Design review of a nanobody against a DUF86 domain-containing protein

A tyrosine on one of the target's helices marks this binding site, which it shares with a glutamate, an aspartate, an arginine and several aliphatic side chains. The target is a DUF86 domain-containing protein from Bacillaceae, possibly a single domain of it, and the binder is a 113-residue nanobody. All structures and binding effects described here come from computation, not from measurement.

Target sequence: MKGITEKQRIFLTQYAGLLQEIDDAAQYAGECYIQGDEDIADRLLASVSTGLIPYNPENMTLTSIFIEDKEAMDQLQHHYSAVLTATQLTEEFTSTKEKMQFLHETFIPALHQWHLTVQKYNPNGGNQYAPH

Starting nanobody: QVQLQESGGGLVQAGGSLRLSCAASGNERSLRLLGWYRQAPGKEREFVAAILRAGIAFYADSVKGRFTISRDNAKNTVYLQMNSLKPEDTAVYYCASLLAGYWGQGTQVTVSS

Structure prediction before any mutation:
Amino acid sequence: MKGITEKQRIFLTQYAGLLQEIDDAAQYAGECYIQGDEDIADRLLASVSTGLIPYNPENMTLTSIFIEDKEAMDQLQHHYSAVLTATQLTEEFTSTKEKMQFLHETFIPALHQWHLTVQKYNPNGGNQYAPH
Amino acid sequence: QVQLQESGGGLVQAGGSLRLSCAASGNERSLRLLGWYRQAPGKEREFVAAILRAGIAFYADSVKGRFTISRDNAKNTVYLQMNSLKPEDTAVYYCASLLAGYWGQGTQVTVSS
């Protein structure tokens, strides 16, 4: 029937929670840039991006769940590319304006799209719709 | 609706250690990113450290390597382990819910030379 095991379901639940917390942190970093607290924003984004590095397109658990869903794997790729850029934020961008543009136009949208896909794979009952 | 209660402050000699605790309560979002700020006499409040529920932490440069933030999600409690304390660390330390923009009453840390 469906390929989601109990181990995969537990992973997806925990991972979706992490992605929500990263989203909240990214939103707060944006507020920090607006308020002129660039140092806090830079530290926060670097830290959350480093924490996301293990969740890359070659992660065995992620591929075991998503490998046959091309759209999901493309979204993961797009999200992870933004993660890698964020780990080098201060080297990639020289102005606060550029950092805010990247955050709001690339990092957050890619994270939101990927987060929604991860949530849709949650096998918690009446809203099951894992496309294959 | 966020409640933050700090404890563990006190007087310590330079080179010593202290551990601050903060019991937090509130809605799920307000507890996701918890941290510490401090304010020394005559200075602006400054960021010290923060931690996500998932355990990802970040620090101000002035405390990196000396302070460690951690949390116990079952108790909704955040800790700040402060080692190698310097007189410059003397301040009122505030627990914070960064997403709610809320701070506790603060706890005094005094580092004597």
């Amino acid at each position: 029937m469906k390929g989601i095991t109990e181990k995969q379901r537990i992973f997806l639940t925990q991972y979706a929670g992490l992605l929500q917390e990263i989203d909240d942190a990214a939103q707060y970093a944006g507020e920090c840039y607006i308020q002129g607290d660039e140092d806090i924003a830079d530290r926060l984004l670097a830290s959350v991006s480093t924490g996301l590095i293990p969740y890359n397109p070659e992660n065995m658990t992620l591929t075991s769940i998503f490998i046959e869903d091309k759209e999901a794997m493309d979204q993961l790729q797009h999200h992870y590319s933004a993660v890698l850029t964020a780990t080098q934020l201060t080297e990639e961008f020289t102005s606060t304006k550029e950092k805010m543009q990247f955050l709001h136009e690339t990092f957050i949208p890619a994270l939101h799209q990927w987060h929604l896909t991860v949530q849709k794979y949650n096998p918690n009952g009446g809203n099951q719709y894992a496309p294959h | 609706q966020v409640q933050l209660q700090e404890s563990g402050g006190g007087l310590v000699q330079a080179g010593g250690s202290l551990r601050l605790s903060c019991a937090a309560s509130g809605n799920e979002r307000s507890l996701r990113l918890l941290g510490w700020y401090r304010q020394a006499p005559g200075k602006e409040r400054e960021f010290v450290a923060a931690i996500l529920r998932a355990g990802i932490a970040f620090y101000a440069d002035s405390v990196k390597g000396r302070f460690t933030i951690s949390r116990d999600n079952a108790k909704n409690t955040v800790y700040l382990q402060m080692n190698s304390l310097k007189p410059e660390d003397t301040a009122v330390y505030y627990c914070a819910s960064l997403l709610a923009g809320y701070w506790g009453q603060g706890t005094q840390v005094t580092v004597s030379s």

Numbering is sequential along each chain and follows no antibody scheme. In the starting model, the binder's CDR1 and CDR3 lie against target Asp24 and Tyr28. CDR2 runs from target Glu21 and Ala25 across to Arg43, Leu44, Ser47 and Val48, while framework residues meet target Ile40 and Arg43. Each mutant carries one change and is compared with its parent, the best design up to that point.

Mutant 1. Computationally, the binder carrying Tyr59 to Gln binds far more favorably than the parent. This CDR2 residue makes a backbone hydrogen bond to target Arg43 both before and after the change, so the contacts do not explain the gain. They do show that the bond survives when the aromatic ring gives way to a smaller, flexible polar side chain. Gln59 is carried forward.

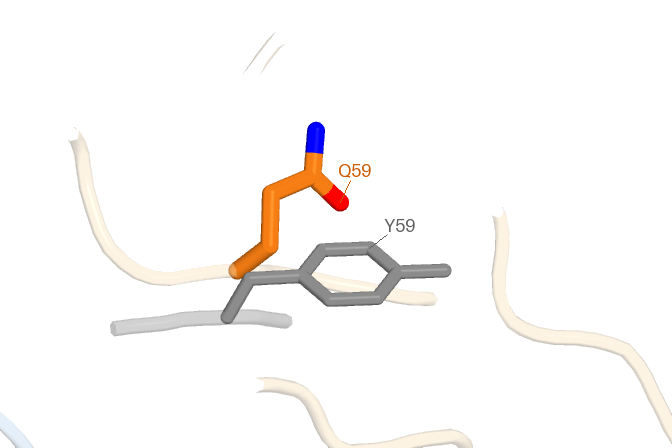
Binder Tyr59 to Gln, with no target residue near enough to draw; close-ups show the old side chain in gray, the new one in orange and any target residues in blue. Throughout, dashed lines are the polar contacts of just the one model drawn; the text goes by what most predictions agree on, which may be fewer bonds.

Mutant 2. Relative to the parent, Ala54 to Arg is predicted to make the nanobody a much poorer binder. Ala54, in CDR2, forms a backbone hydrogen bond with target Glu21. The arginine lies against target Gly17, Leu18 and Glu21, but that bond is gone and no salt bridge replaces it. An opposite charge may look attractive beside a glutamate, yet the likely effect of so much bulk is to push the loop's backbone away from its partner. Ala54 stays.

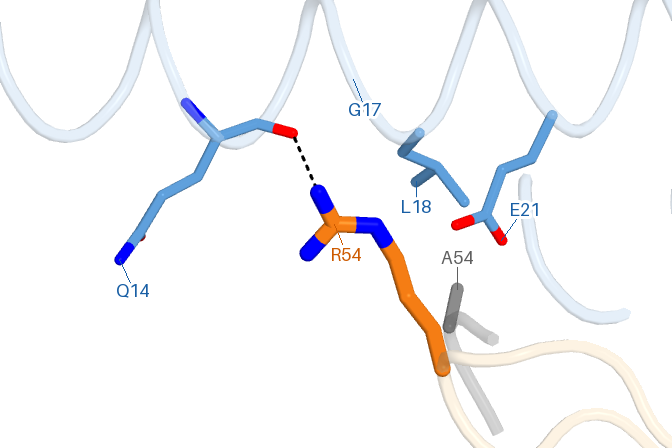
Binder Ala54 to Arg, with target Gln14, Gly17, Leu18 and Glu21.

Mutant 3. If you change Arg53 to Asn, predicted binding to the target goes up. In the parent, this CDR2 arginine has both a backbone hydrogen bond and a salt bridge to target Glu21. Asparagine keeps the backbone bond, rests against the glutamate and makes a further hydrogen bond to it in place of the salt bridge. A short, neutral amide may fit this spot more closely, and it has less flexibility to give up on binding. Asn53 joins Gln59 in the new parent.

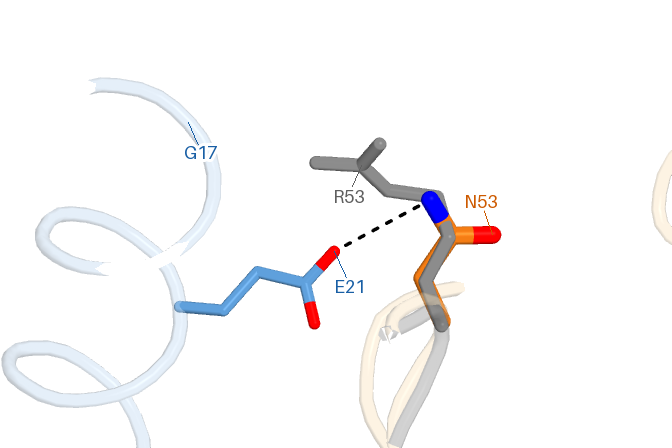
Binder Arg53 to Asn, with target Gly17 and Glu21.

Mutant 4. Versus the parent, Leu33 to Ala is expected to bind far worse. Leu33, in CDR1, sits against the ring of target Tyr28. With alanine the complex can no longer be modelled with confidence, so there are no new contacts to interpret. A methyl group covers much less of an aromatic ring than a leucine side chain does, and the loss of that hydrophobic support plausibly unsettles the whole interface. The parent keeps Leu33.

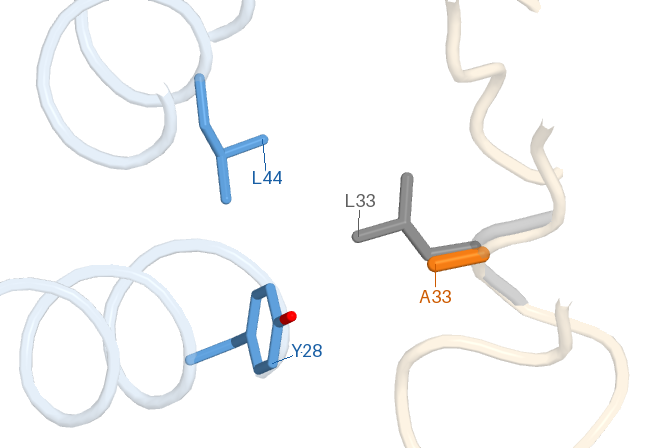
Binder Leu33 to Ala, laid onto the parent's pose, with target Tyr28 and Leu44.

Mutant 5. Flag on Phe58 to Leu: probably no real effect on predicted affinity. The CDR2 phenylalanine covers target Arg43, Leu44 and Ser47. Leucine still reaches the first two but loses Ser47, which picks up a backbone hydrogen bond from binder Ala57. The new bond may offset the lost packing, and the position seems to accept an aliphatic hydrophobe about as well as an aromatic one. With nothing gained, Phe58 remains.

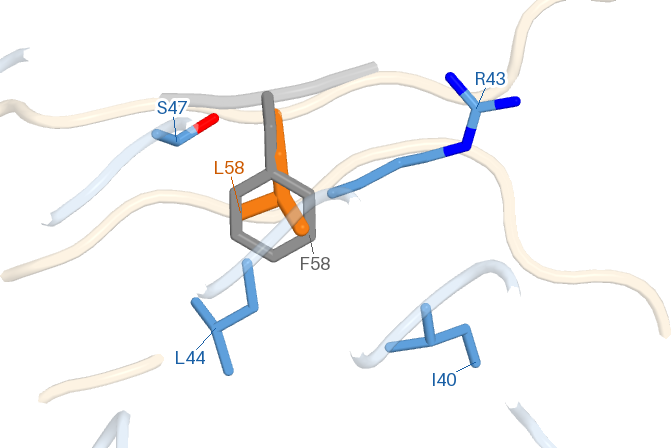
Binder Phe58 to Leu, with target Ile40, Arg43, Leu44 and Ser47.

Mutant 6. Note on Arg29 to Lys: computed binding stays about where it was. This CDR1 arginine only grazes target Asp24, and lysine does the same. One long side chain replaces another, and neither forms a salt bridge with the aspartate, so a similar result is consistent with the contacts. The change is not adopted.

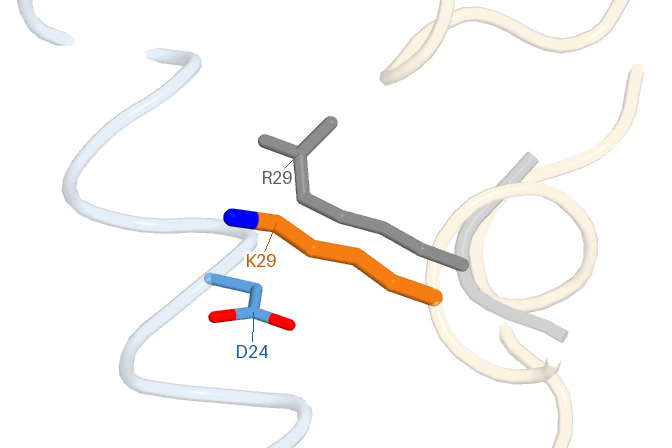
Binder Arg29 to Lys, with target Asp24.

Mutant 7. In the model, the binder carrying Arg32 to Asp binds less favorably than the parent. Arg32, in CDR1, lies against target Glu21 and Asp24 and forms a salt bridge with the latter. Aspartate removes those contacts and places a negative charge close to both acids. Repulsion among the carboxylates is the likely penalty, although this mutant alone cannot separate it from the loss of the salt bridge. The parent is unchanged.

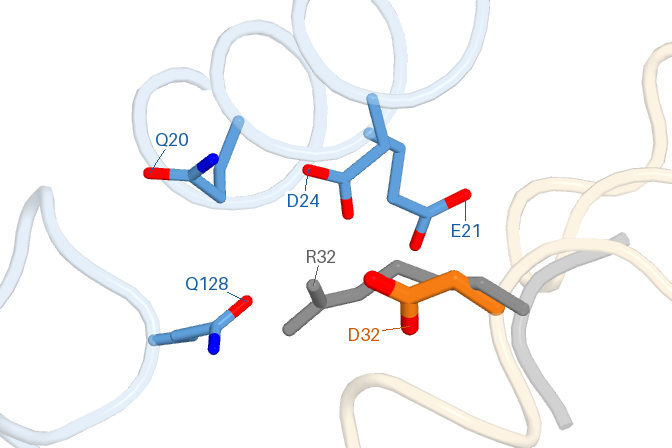
Binder Arg32 to Asp, with target Gln20, Glu21, Asp24 and Gln128.

Mutant 8. Against the parent, Leu52 to Thr gives a much weaker binder by prediction. The CDR2 leucine makes light contact with target Glu21, Ile22, Ala25 and Val48, a largely nonpolar patch. Threonine gives up that spread of contacts for a hydrogen bond to Glu21. The leucine probably fills this space in a way that a short side chain, branched next to the backbone, cannot, and the added bond does not make up the difference. Leu52 is retained.

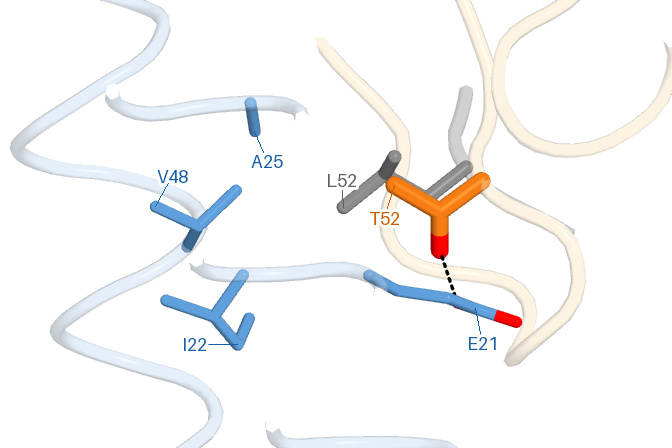
Binder Leu52 to Thr, with target Glu21, Ile22, Ala25 and Val48.

Mutant 9. Change Leu33 to Val, and modelled binding falls steeply. As with alanine, the parent's packing against target Tyr28 gives way to a complex whose arrangement is uncertain. Valine is hydrophobic, but it is a carbon shorter than leucine and branches earlier. Taken together, the two mutants suggest that this position needs leucine's reach and shape as well as a nonpolar surface. Leu33 stays again.

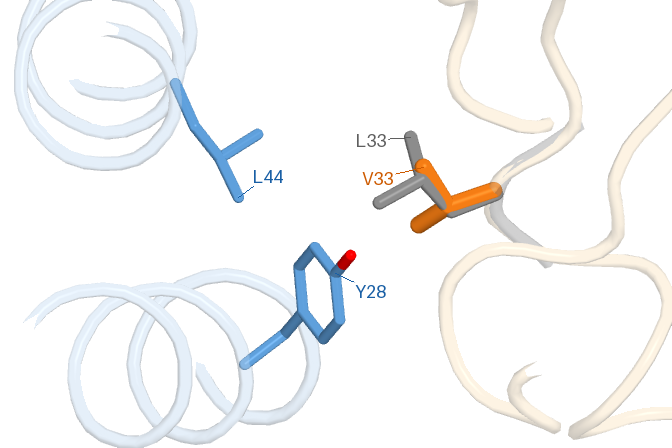
Binder Leu33 to Val, with target Tyr28 and Leu44.

Mutant 10. Compared with the parent, Arg29 to Ala is predicted to bind worse. The glancing contact with target Asp24 disappears, and alanine finds no lasting partner on the target. Elsewhere, binder Leu52 settles more firmly against target Ala25, without rescuing the result. A long side chain at position 29 may contribute more than its faint contact implies, whether by reaching the target or by supporting CDR1. Arg29 is kept.

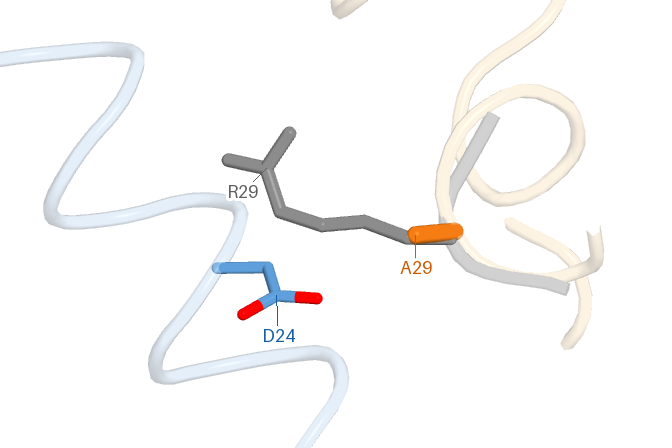
Binder Arg29 to Ala, with target Asp24.

Mutant 11. Flag on Leu98 to Gln: a predicted loss of affinity. This CDR3 residue lies against target Tyr28 in both parent and mutant, so the difference probably comes from the chemistry of the contact. Leucine offers the ring a hydrocarbon surface, whereas glutamine brings an amide that must shed some water and gains no hydrogen bond to the target in return. Leu98 remains in place.

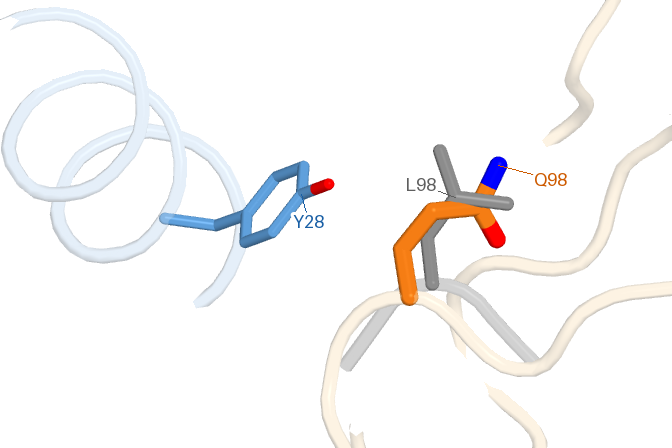
Binder Leu98 to Gln, with target Tyr28.

Mutant 12. Note on Arg29 to Trp: expected binding is essentially unchanged. Tryptophan brushes target Asp24 just as arginine does, although it carries no charge. Read alongside lysine and alanine, this suggests that size matters more than positive charge at position 29. The large ring finds no additional contact, and the parent stands.

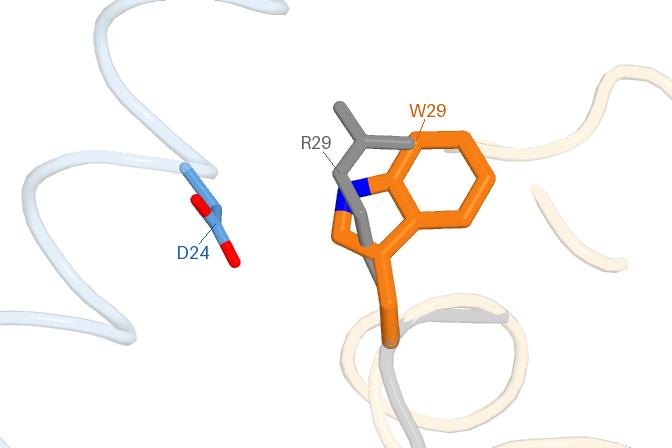
Binder Arg29 to Trp, with target Asp24.

Mutant 13. Computationally, the binder carrying Ala57 to Lys binds comparably to the parent. This CDR2 alanine is only in slight contact with target Ser47, while the lysine forms a backbone hydrogen bond to it. That bond needs no lysine side chain, since Ala57 makes it too in the starting design and in mutant 5. The added length and charge appear to be tolerated without being used, and Ala57 is retained.

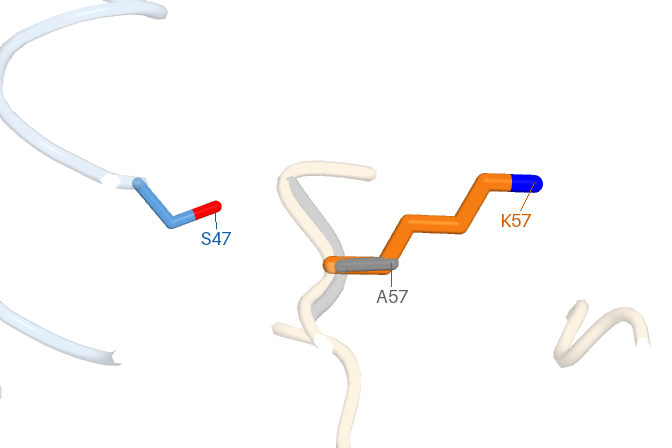
Binder Ala57 to Lys, with target Ser47.

Mutant 14. Relative to the parent, Arg29 to Asn makes a far poorer binder in the prediction. The contacts shift as they do with alanine: position 29 loses its light touch on target Asp24, and binder Leu52 presses against target Ala25. Both smaller residues therefore lose ground, while lysine and tryptophan hold it, which supports a need for reach or bulk. The contacts do not explain why asparagine costs more than alanine. Arg29 stays.

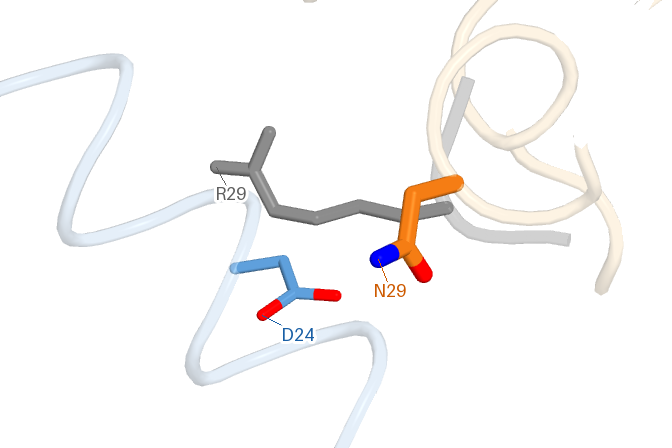
Binder Arg29 to Asn, with target Asp24.

Mutant 15. If you change Leu52 to Ile, computed binding drops sharply. Leucine's light contacts with target Glu21, Ile22, Ala25 and Val48 become equally light ones with Leu18, Glu21 and Ile22, leaving Ala25 and Val48 untouched. The two isomers match in size and are similarly hydrophobic, which points to shape. Isoleucine, like threonine, branches next to the backbone, and this may keep it from filling the space toward Ala25 and Val48. The parent keeps Leu52.

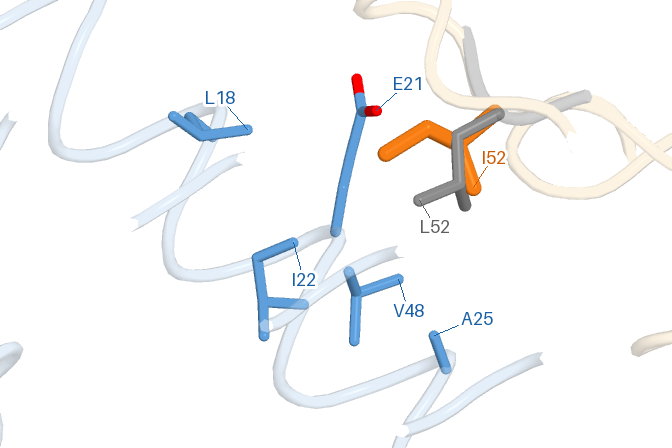
Binder Leu52 to Ile, with target Leu18, Glu21, Ile22, Ala25 and Val48.

Mutant 16. Versus the parent, Arg32 to Ser is predicted to bind better. The salt bridge to target Asp24 is lost, but serine hydrogen-bonds to target Glu21 and lies against Tyr129, in a loop near the target's C-terminus. Binder Glu28 now meets target Gln128 and Tyr129 and hydrogen-bonds to the backbone of the latter, while binder Asn53 gives up its additional hydrogen bond to Glu21. A small neutral residue may make room for this loop to close against CDR1. The salt bridge is evidently dispensable, which makes repulsion the likelier explanation for mutant 7. Ser32 is carried forward.

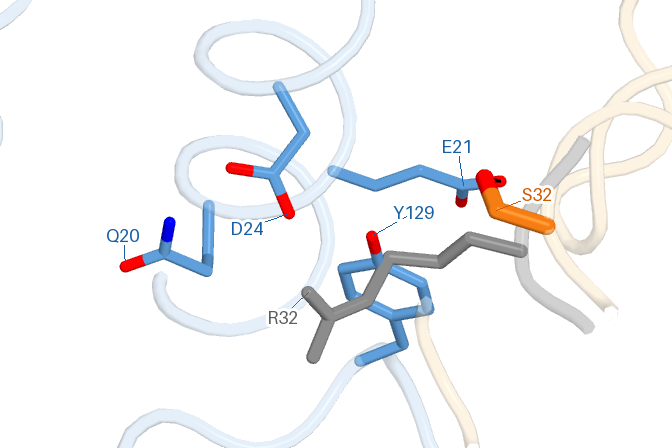
Binder Arg32 to Ser, with target Gln20, Glu21, Asp24 and Tyr129.

The best design overall combines Tyr59 to Gln, Arg53 to Asn and Arg32 to Ser. It is predicted to bind far better than the starting nanobody, and its interface is modelled with confidence.

Final nanobody: QVQLQESGGGLVQAGGSLRLSCAASGNERSLSLLGWYRQAPGKEREFVAAILNAGIAFQADSVKGRFTISRDNAKNTVYLQMNSLKPEDTAVYYCASLLAGYWGQGTQVTVSS

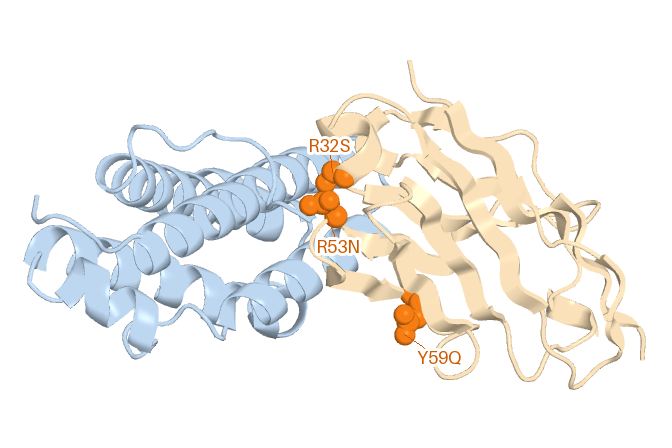
The whole final complex, with the target in pale blue, the binder in pale orange and the side chains that differ from the start as orange spheres.

The predictions favor a binder that surrounds target Tyr28 with well-fitted hydrophobic side chains. Binder Leu33, Leu98 and Leu99 do this, and shortening the first or making the second polar lowers predicted binding. At target Glu21 they favor compact, neutral hydrogen-bonding partners: Ser32 and the backbones of Asn53 and Ala54, with leucine beside them at position 52. Binder Ser32, Asn53 and Glu28 also engage target Tyr129.

Toward target Arg43 and Leu44, the models accept phenylalanine or leucine at binder position 58 and prefer glutamine to tyrosine at 59. Binder Asp61 pairs with target Arg43, Ile56 covers target Ser47 and Val48, and Tyr37 and Phe47 meet target Ile40, though these binder residues, like Glu28 and Leu99, remain untested. With arginine still at 32, position 29 does best with a long or large side chain, and position 57 tolerates lysine.

The changes to avoid, by these predictions, are a negative charge at 32, a bulky arginine at 54, branching next to the backbone at 33 or 52, and small residues at 29 or 33. Although this face of the target is acidic around Glu21 and Asp24, the predictions favor close fit and neutral hydrogen bonds there over positive charge.